The target is shikimate dehydrogenase from Flavobacteriales.

Target sequence: MDTTQTIIGFLNAIKPFLIKTMEQALILGTGGASKAVVFALKKIGIKCLCVSRLPNEQQLNYNQLNELVLKHHLLIVNTTPLGTSPNINECPNIPYQYITEKHLLVDLVYNPEETLFLKKGRKNLAKILNGKSMLIHQAEEAWKIWNS

Starting minibinder sequence: NKTAAELNMDLRIIRFFMRHARREEREELREPGVSKKGKRDIRKEYKRFLDTLFEEEKEAKAQLKALQ

Co-folded model of the target and the binder:
Amino acid sequence: MDTTQTIIGFLNAIKPFLIKTMEQALILGTGGASKAVVFALKKIGIKCLCVSRLPNEQQLNYNQLNELVLKHHLLIVNTTPLGTSPNINECPNIPYQYITEKHLLVDLVYNPEETLFLKKGRKNLAKILNGKSMLIHQAEEAWKIWNS
Amino acid sequence: NKTAAELNMDLRIIRFFMRHARREEREELREPGVSKKGKRDIRKEYKRFLDTLFEEEKEAKAQLKALQ
């Protein structure tokens, strides 16, 4: 799948849920998917902070995430495979108690449709989005290119 | 009420945010094709964010001092 289509799919999927106060995003993971998400968000002016188990100087470790971090990052994107079927009882190690209705949680995992990460966000009244919408938008964009 | 350990962690995080923001600002200002107006907008946005962080740092320092 073309990197451009991936970025467009992600942006189209999250756009209906974005509000003005989502100026900064917390990106869980540092692999290839996280790089695509960071690139996409930067194009629309959302600043990113990545979280890693082995952080560099520009990243945080999961044990550094506290109320202050979650207050400043109303968009939280899981780019890790944690919670993908069959390991559905796994989720990123973040302080879910500080999630509020102001937050949007996005999980690139699409199976299950509601991961433990998303369930914990919904319990705290956050808006949630799984990776299925992103895949649908990527397929729609590929179709347009194919039929142009 | 936060403990001294929690307040010291907050201060470390705030200072990390300040360093991260200053680095990101420099990178955005160096991007090719950014107009003079674009550079003013970038500086304004980061100043607003850094001012917020300064106020949070001041509050955390005050709370930490009150515990001593």

All structures and binding effects described here come from prediction rather than measurement.

## Candidate 1: E24F

The complex formed with the binder bearing E24F is likely far looser than with the starting design, which remains the baseline. In binder helix 1, E24 has no stable target contact, and F24 only grazes target K47 and C48. Binder H20 gains a hydrogen bond to the target's E57 backbone. These contacts do not explain the loss, although removing a negative charge near a target lysine may contribute.

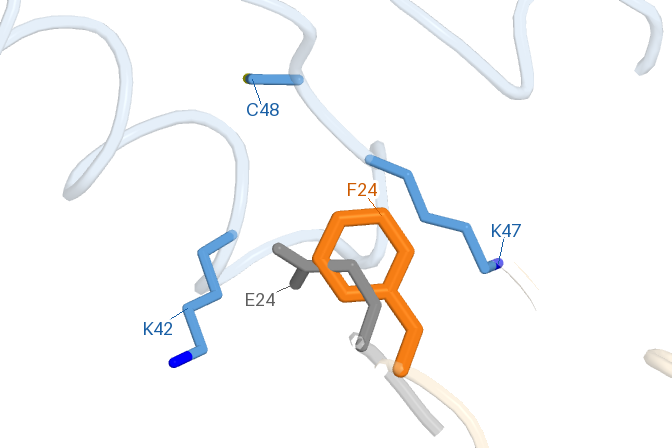
E24F beside target K42, K47 and C48, with the old side chain gray, the new one orange and target residues blue. These views use one predicted model apiece and draw its polar contacts as dashes; the description keeps to bonds found in a majority of the models.

## Candidate 2: D10N, K36R, F54K

Predicted affinity after D10N, K36R and F54K stands about level with the baseline, and none is kept. In helix 1, N10 preserves the aspartate's hydrogen bond to target N66 and its packing against L68, suggesting that the charge is dispensable. Positions 36 and 54, in helix 2, make no lasting target contact before or after.

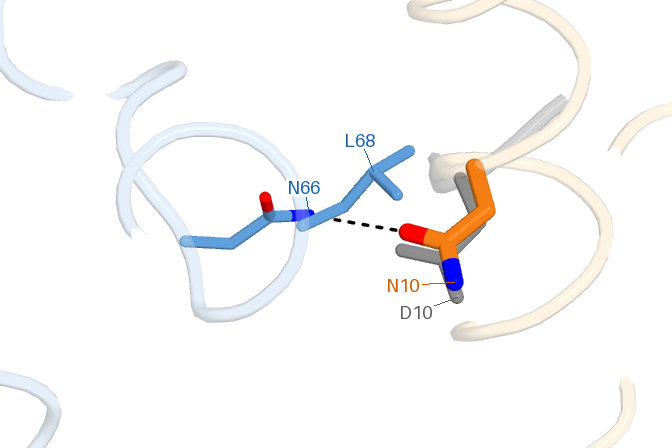
D10N with target N66 and L68.

## Candidate 3: F17K, L53M, E56T

With F17K, L53M and E56T present, the binder's hold is expected to loosen greatly, so the baseline stays. In helix 1, F17 rests against target V69, H72 and H73. In helix 2, L53 brushes target H72, while E56 hydrogen-bonds to it and forms a salt bridge with K71. The variant cannot be placed reliably, but introducing charge at a packing site and removing the salt bridge are both plausible costs.

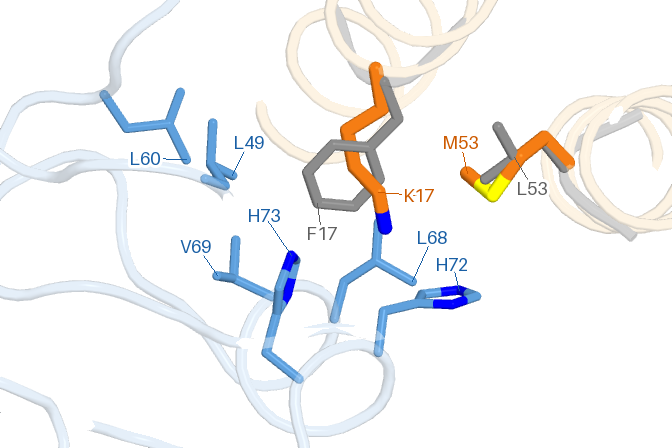
F17K and L53M, overlaid on the baseline pose, with target L49, L60, L68, V69, H72 and H73.

## Candidate 4: I13L, R23Q, E45L

The I13L, R23Q and E45L variant's engagement with the target likely fades sharply, and it is set aside. In helix 1, position 13 shifts from target L68 to L60 and V69, and position 23 largely withdraws from Q58. In helix 2, L45 cannot keep the glutamate's salt bridge to target K47. Binder F17 also loses its packing with target H72, so no single cause can be assigned.

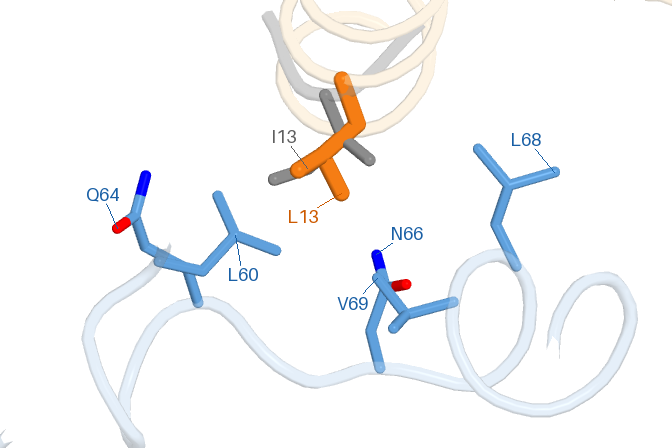
I13L among target L60, Q64, N66, L68 and V69.

## Candidate 5: D10L, F17H, E45Y

Computed against the baseline, D10L, F17H and E45Y are together strongly negative for binding and are discarded. No dependable pose emerges, so the explanation rests on chemistry. Leucine cannot reproduce D10's hydrogen bond to target N66, histidine offers target V69 a smaller, more polar ring than F17, and tyrosine lacks the charge that pairs E45 with target K47.

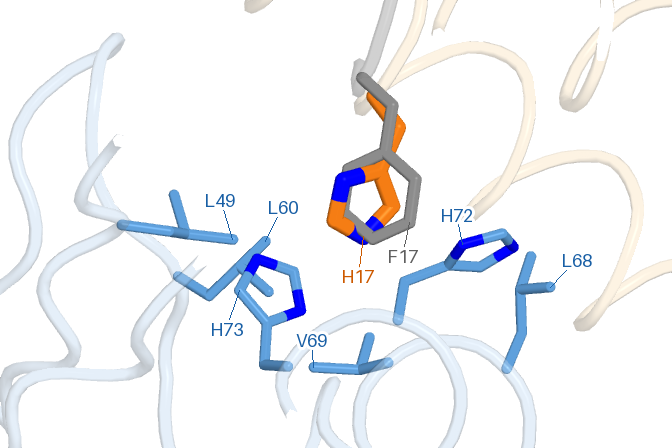
F17H with target L49, L60, L68, V69, H72 and H73.

## Candidate 6: F16L, E24D, R48V

The main point about F16L, E24D and R48V is that they weaken the predicted interaction, leaving the baseline in place. The F16 ring in helix 1 spans target L49, Q58, Q59 and L60, whereas leucine retains only L60. In helix 2, V48 forfeits the salt bridge to target E23. Either loss could matter. Binder D24 merely skims target K47, and binder R23 trades packing on Q58 for a hydrogen bond.

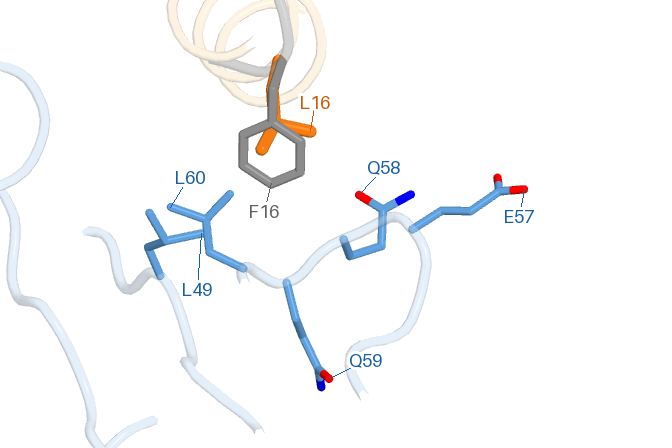
F16L against target L49 and E57 through L60.

## Candidate 7: Y46W, T52S, E56S

The complex bearing Y46W, T52S and E56S, all in binder helix 2, is likely much looser than the baseline and is not retained. Originally, Y46 lies against target K47, T52 lightly touches H72, and E56 engages both K71 and H72. The new contacts are uncertain, but a short, neutral serine cannot replace the E56 salt bridge.

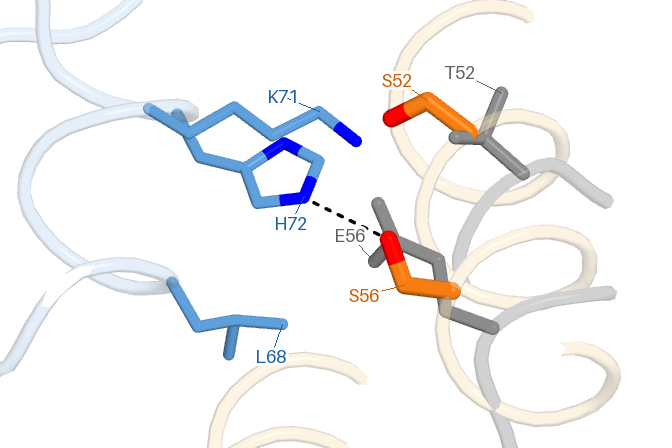
E56S and T52S near target L68, K71 and H72.

## Candidate 8: R48K, E56P

Modelled affinity after R48K and E56P stands far below that of the baseline, which is kept. The binder's placement is unresolved. Lysine retains the charge with which R48 pairs with target E23, whereas proline removes the carboxylate serving target K71 and H72 and may distort helix 2. Proline is thus the likelier cause, although its effect is not isolated.

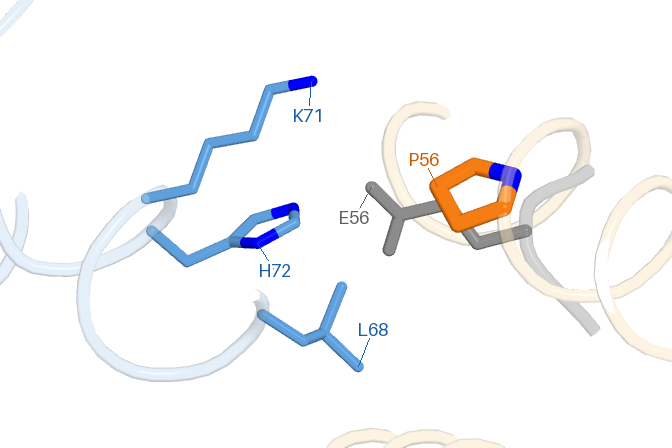
E56P near target L68, K71 and H72.

## Candidate 9: F16L, Y46Q, E56Q

Provided F16L, Y46Q and E56Q are present, the binder's hold is predicted to loosen markedly, and none carries forward. There is no trustworthy pose to inspect. The substitutions remove the rings that meet target L49 and K47, along with the charge facing K71. Every candidate altering E56 has fared much worse, though always with other substitutions alongside.

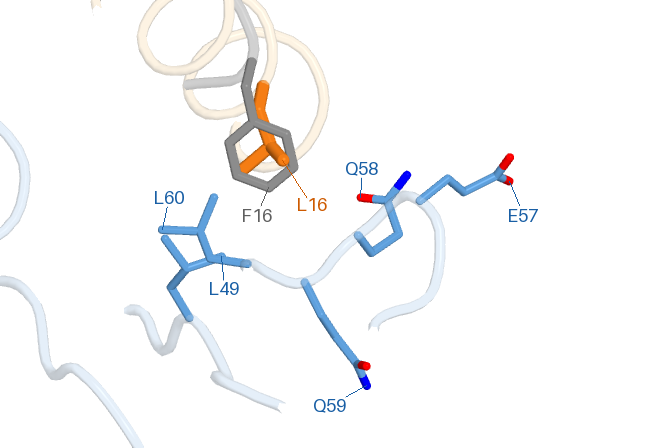
F16L with target L49 and E57 through L60.

## Candidate 10: F16Y

The F16Y variant's engagement with the target likely fades severely, so phenylalanine stays. A single added hydroxyl in helix 1 leaves the binder without a well-defined position. The site formed by target L49, Q58, Q59 and L60 may lack room or a hydrogen-bonding partner for this group. Leucine's reduced reach in candidate 6 is also consistent with a close fit to phenylalanine.

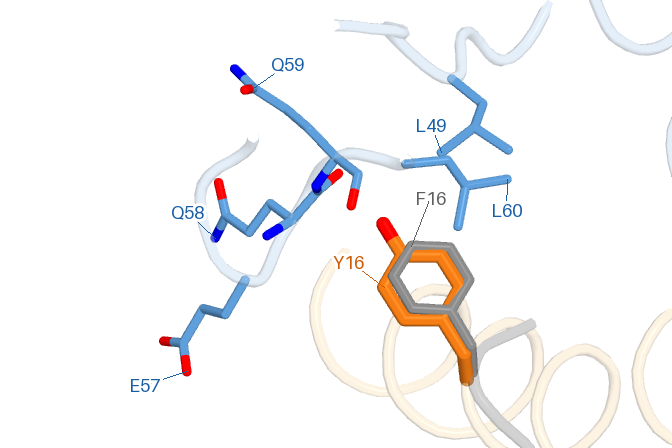
F16Y against target L49 and E57 through L60.

## Candidate 11: F17L, H20F, K44R

The computed outcome of F17L, H20F and K44R is negative for binding, and the baseline is unchanged. Binder L17 only brushes target L49 and H73, giving up the ring's packing. Further along helix 1, F20 lies against target L49 and Q58 but loses the histidine's hydrogen bond to the C48 backbone. Position 44, in helix 2, still has no steady partner. Binder I13 shifts from target L68 to Q64, and binder L53 settles against H72, apparently without offsetting the losses.

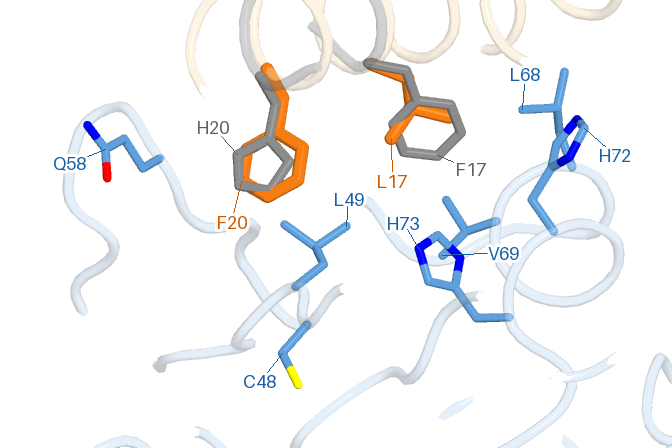
F17L and H20F with target C48, L49, Q58, L68, V69, H72 and H73.

## Candidate 12: M9F, E45D

What matters about M9F and E45D is that they strengthen the predicted interaction, and both enter the baseline. In helix 1, M9 scarcely reaches target N66, whereas F9 packs against Q64 and N66, plausibly because a broad ring covers more surface. In helix 2, the shorter D45 keeps the salt bridge to target K47 without the close approach to negatively charged E23. Added packing, reduced repulsion or both could account for the gain.

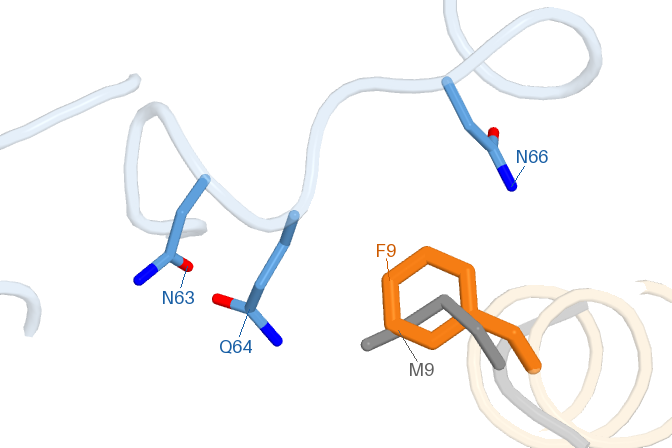
M9F beside target N63, Q64 and N66.

## Candidate 13: L53Y

The complex formed with the binder bearing L53Y is likely tighter, and this candidate becomes the baseline. Where leucine in helix 2 only grazes target H72, tyrosine packs against it and hydrogen-bonds to target Q24. The substitution is isolated, and its benefit probably reflects a ring and a hydroxyl each finding a partner. Binder F17 also gains contact with target L68, and binder F49 with target E23 and K47, while binder H20 loses its packing on Q58.

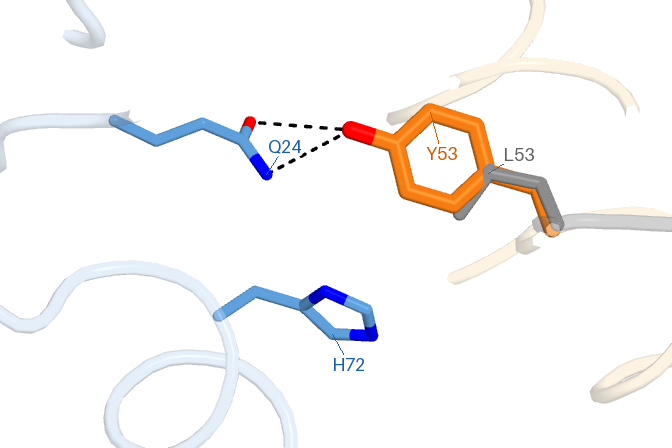
L53Y with target Q24 and H72.

## Candidate 14: R23H, D45E, F49L

Predicted affinity after R23H, D45E and F49L stands above that of the baseline, and all three carry forward. In helix 1, H23 packs against target Q58 as arginine does. In helix 2, the restored E45 only skims target K47, losing the aspartate's salt bridge, and binder L49 keeps K47 but gives up target E23 and Q24. Although binder I13 gains packing with target Q64, the contacts do not readily explain the improvement.

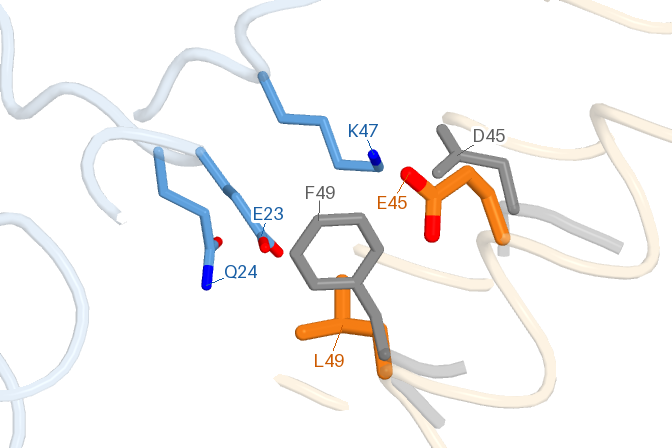
F49L and D45E near target E23, Q24 and K47.

## Candidate 15: F9Q

With F9Q present, the binder's hold is expected to stay about the same, and F9 is retained. Glutamine makes only slight contact with target Q64 and N66, where the ring packs. That packing therefore seems dispensable in this baseline, which cautions against crediting candidate 12 to M9F alone.

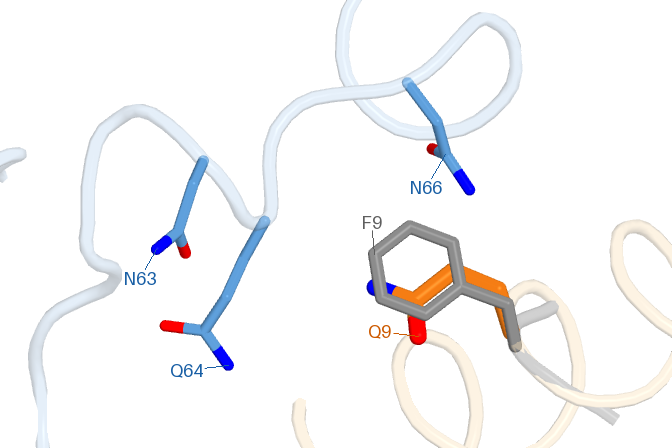
F9Q beside target N63, Q64 and N66.

## Candidate 16: H20Q, E24Y

The H20Q and E24Y variant's engagement likely fades, and the baseline stands. Here binder H20 hydrogen-bonds to the target's C48 backbone and to Q58, and packs against target L49, whereas Q20 bonds only to the Q58 backbone. Binder E24 by now forms a salt bridge with target K42, which Y24 exchanges for packing on Q58. Binder E31 pairs with K42 instead, apparently without making up for the changes in helix 1.

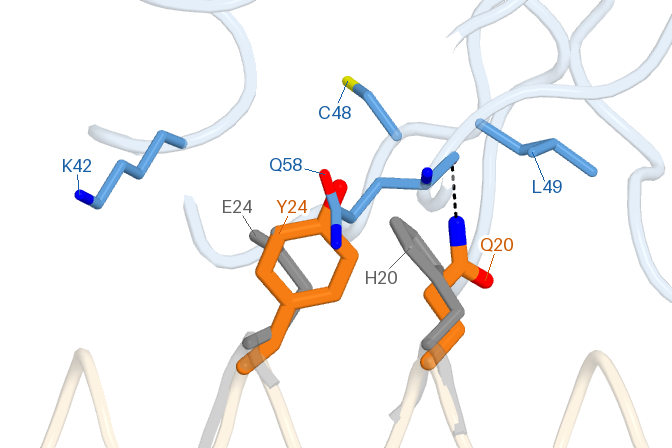
H20Q and E24Y with target K42, C48, L49 and Q58.

## Candidate 17: E24Q

Computed against the baseline, E24Q is roughly flat for binding and is not adopted. Binder Q24 replaces the salt bridge to target K42 with a hydrogen bond to the C48 backbone. Elsewhere on the binder, E31 takes over K42, H20 packs against Q58, and E45 approaches the like-charged target E23. These changes may balance. The tolerance suggests that candidate 16 suffers from losing H20 or adding tyrosine, more than from losing the charge.

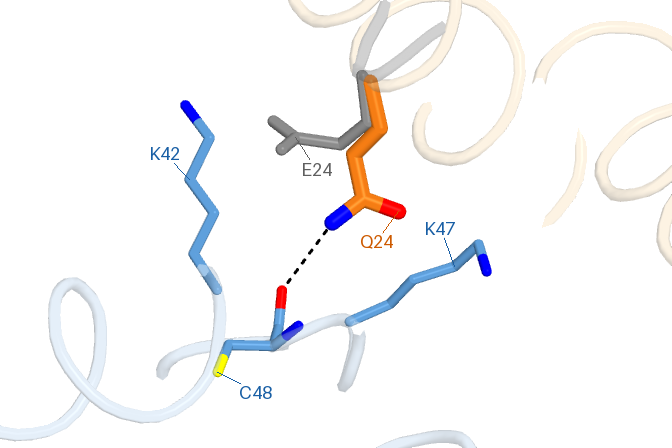
E24Q with target K42, K47 and C48.

## The resulting design

The best design is candidate 14, predicted to bind far better than the start. It carries M9F, R23H, F49L and L53Y, with position 45 returned to glutamate.

Final sequence: NKTAAELNFDLRIIRFFMRHARHEEREELREPGVSKKGKRDIRKEYKRLLDTYFEEEKEAKAQLKALQ

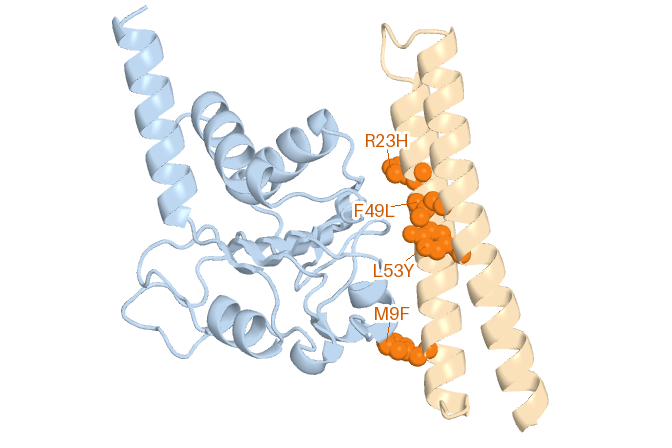
The final complex, with the target pale blue, the binder pale orange and side chains that differ from the start as orange spheres.

On binder helix 1, the predictions favor phenylalanine at 16, against target L49 and Q58 through L60, and at 17, against L68, V69, H72 and H73. Hydrophobic I13 and I14 pack alongside, position 10 accepts aspartate or asparagine as a partner for target N66, and histidine at 20 reaches the C48 backbone. On helix 2, they favor tyrosine at 53 for target Q24 and H72, glutamate at 56 for K71 and H72, and a positive charge at 48 opposite E23, with binder Y46 and L49 covering target K47. Binder positions 9, 23, 45 and 49 appear more permissive.

The predictions disfavor tyrosine at 16 and, at least in the starting design, phenylalanine at 24. Less certainly, because the evidence comes from combined substitutions, they argue against shrinking either central phenylalanine, making position 17 polar, or replacing H20 or E56.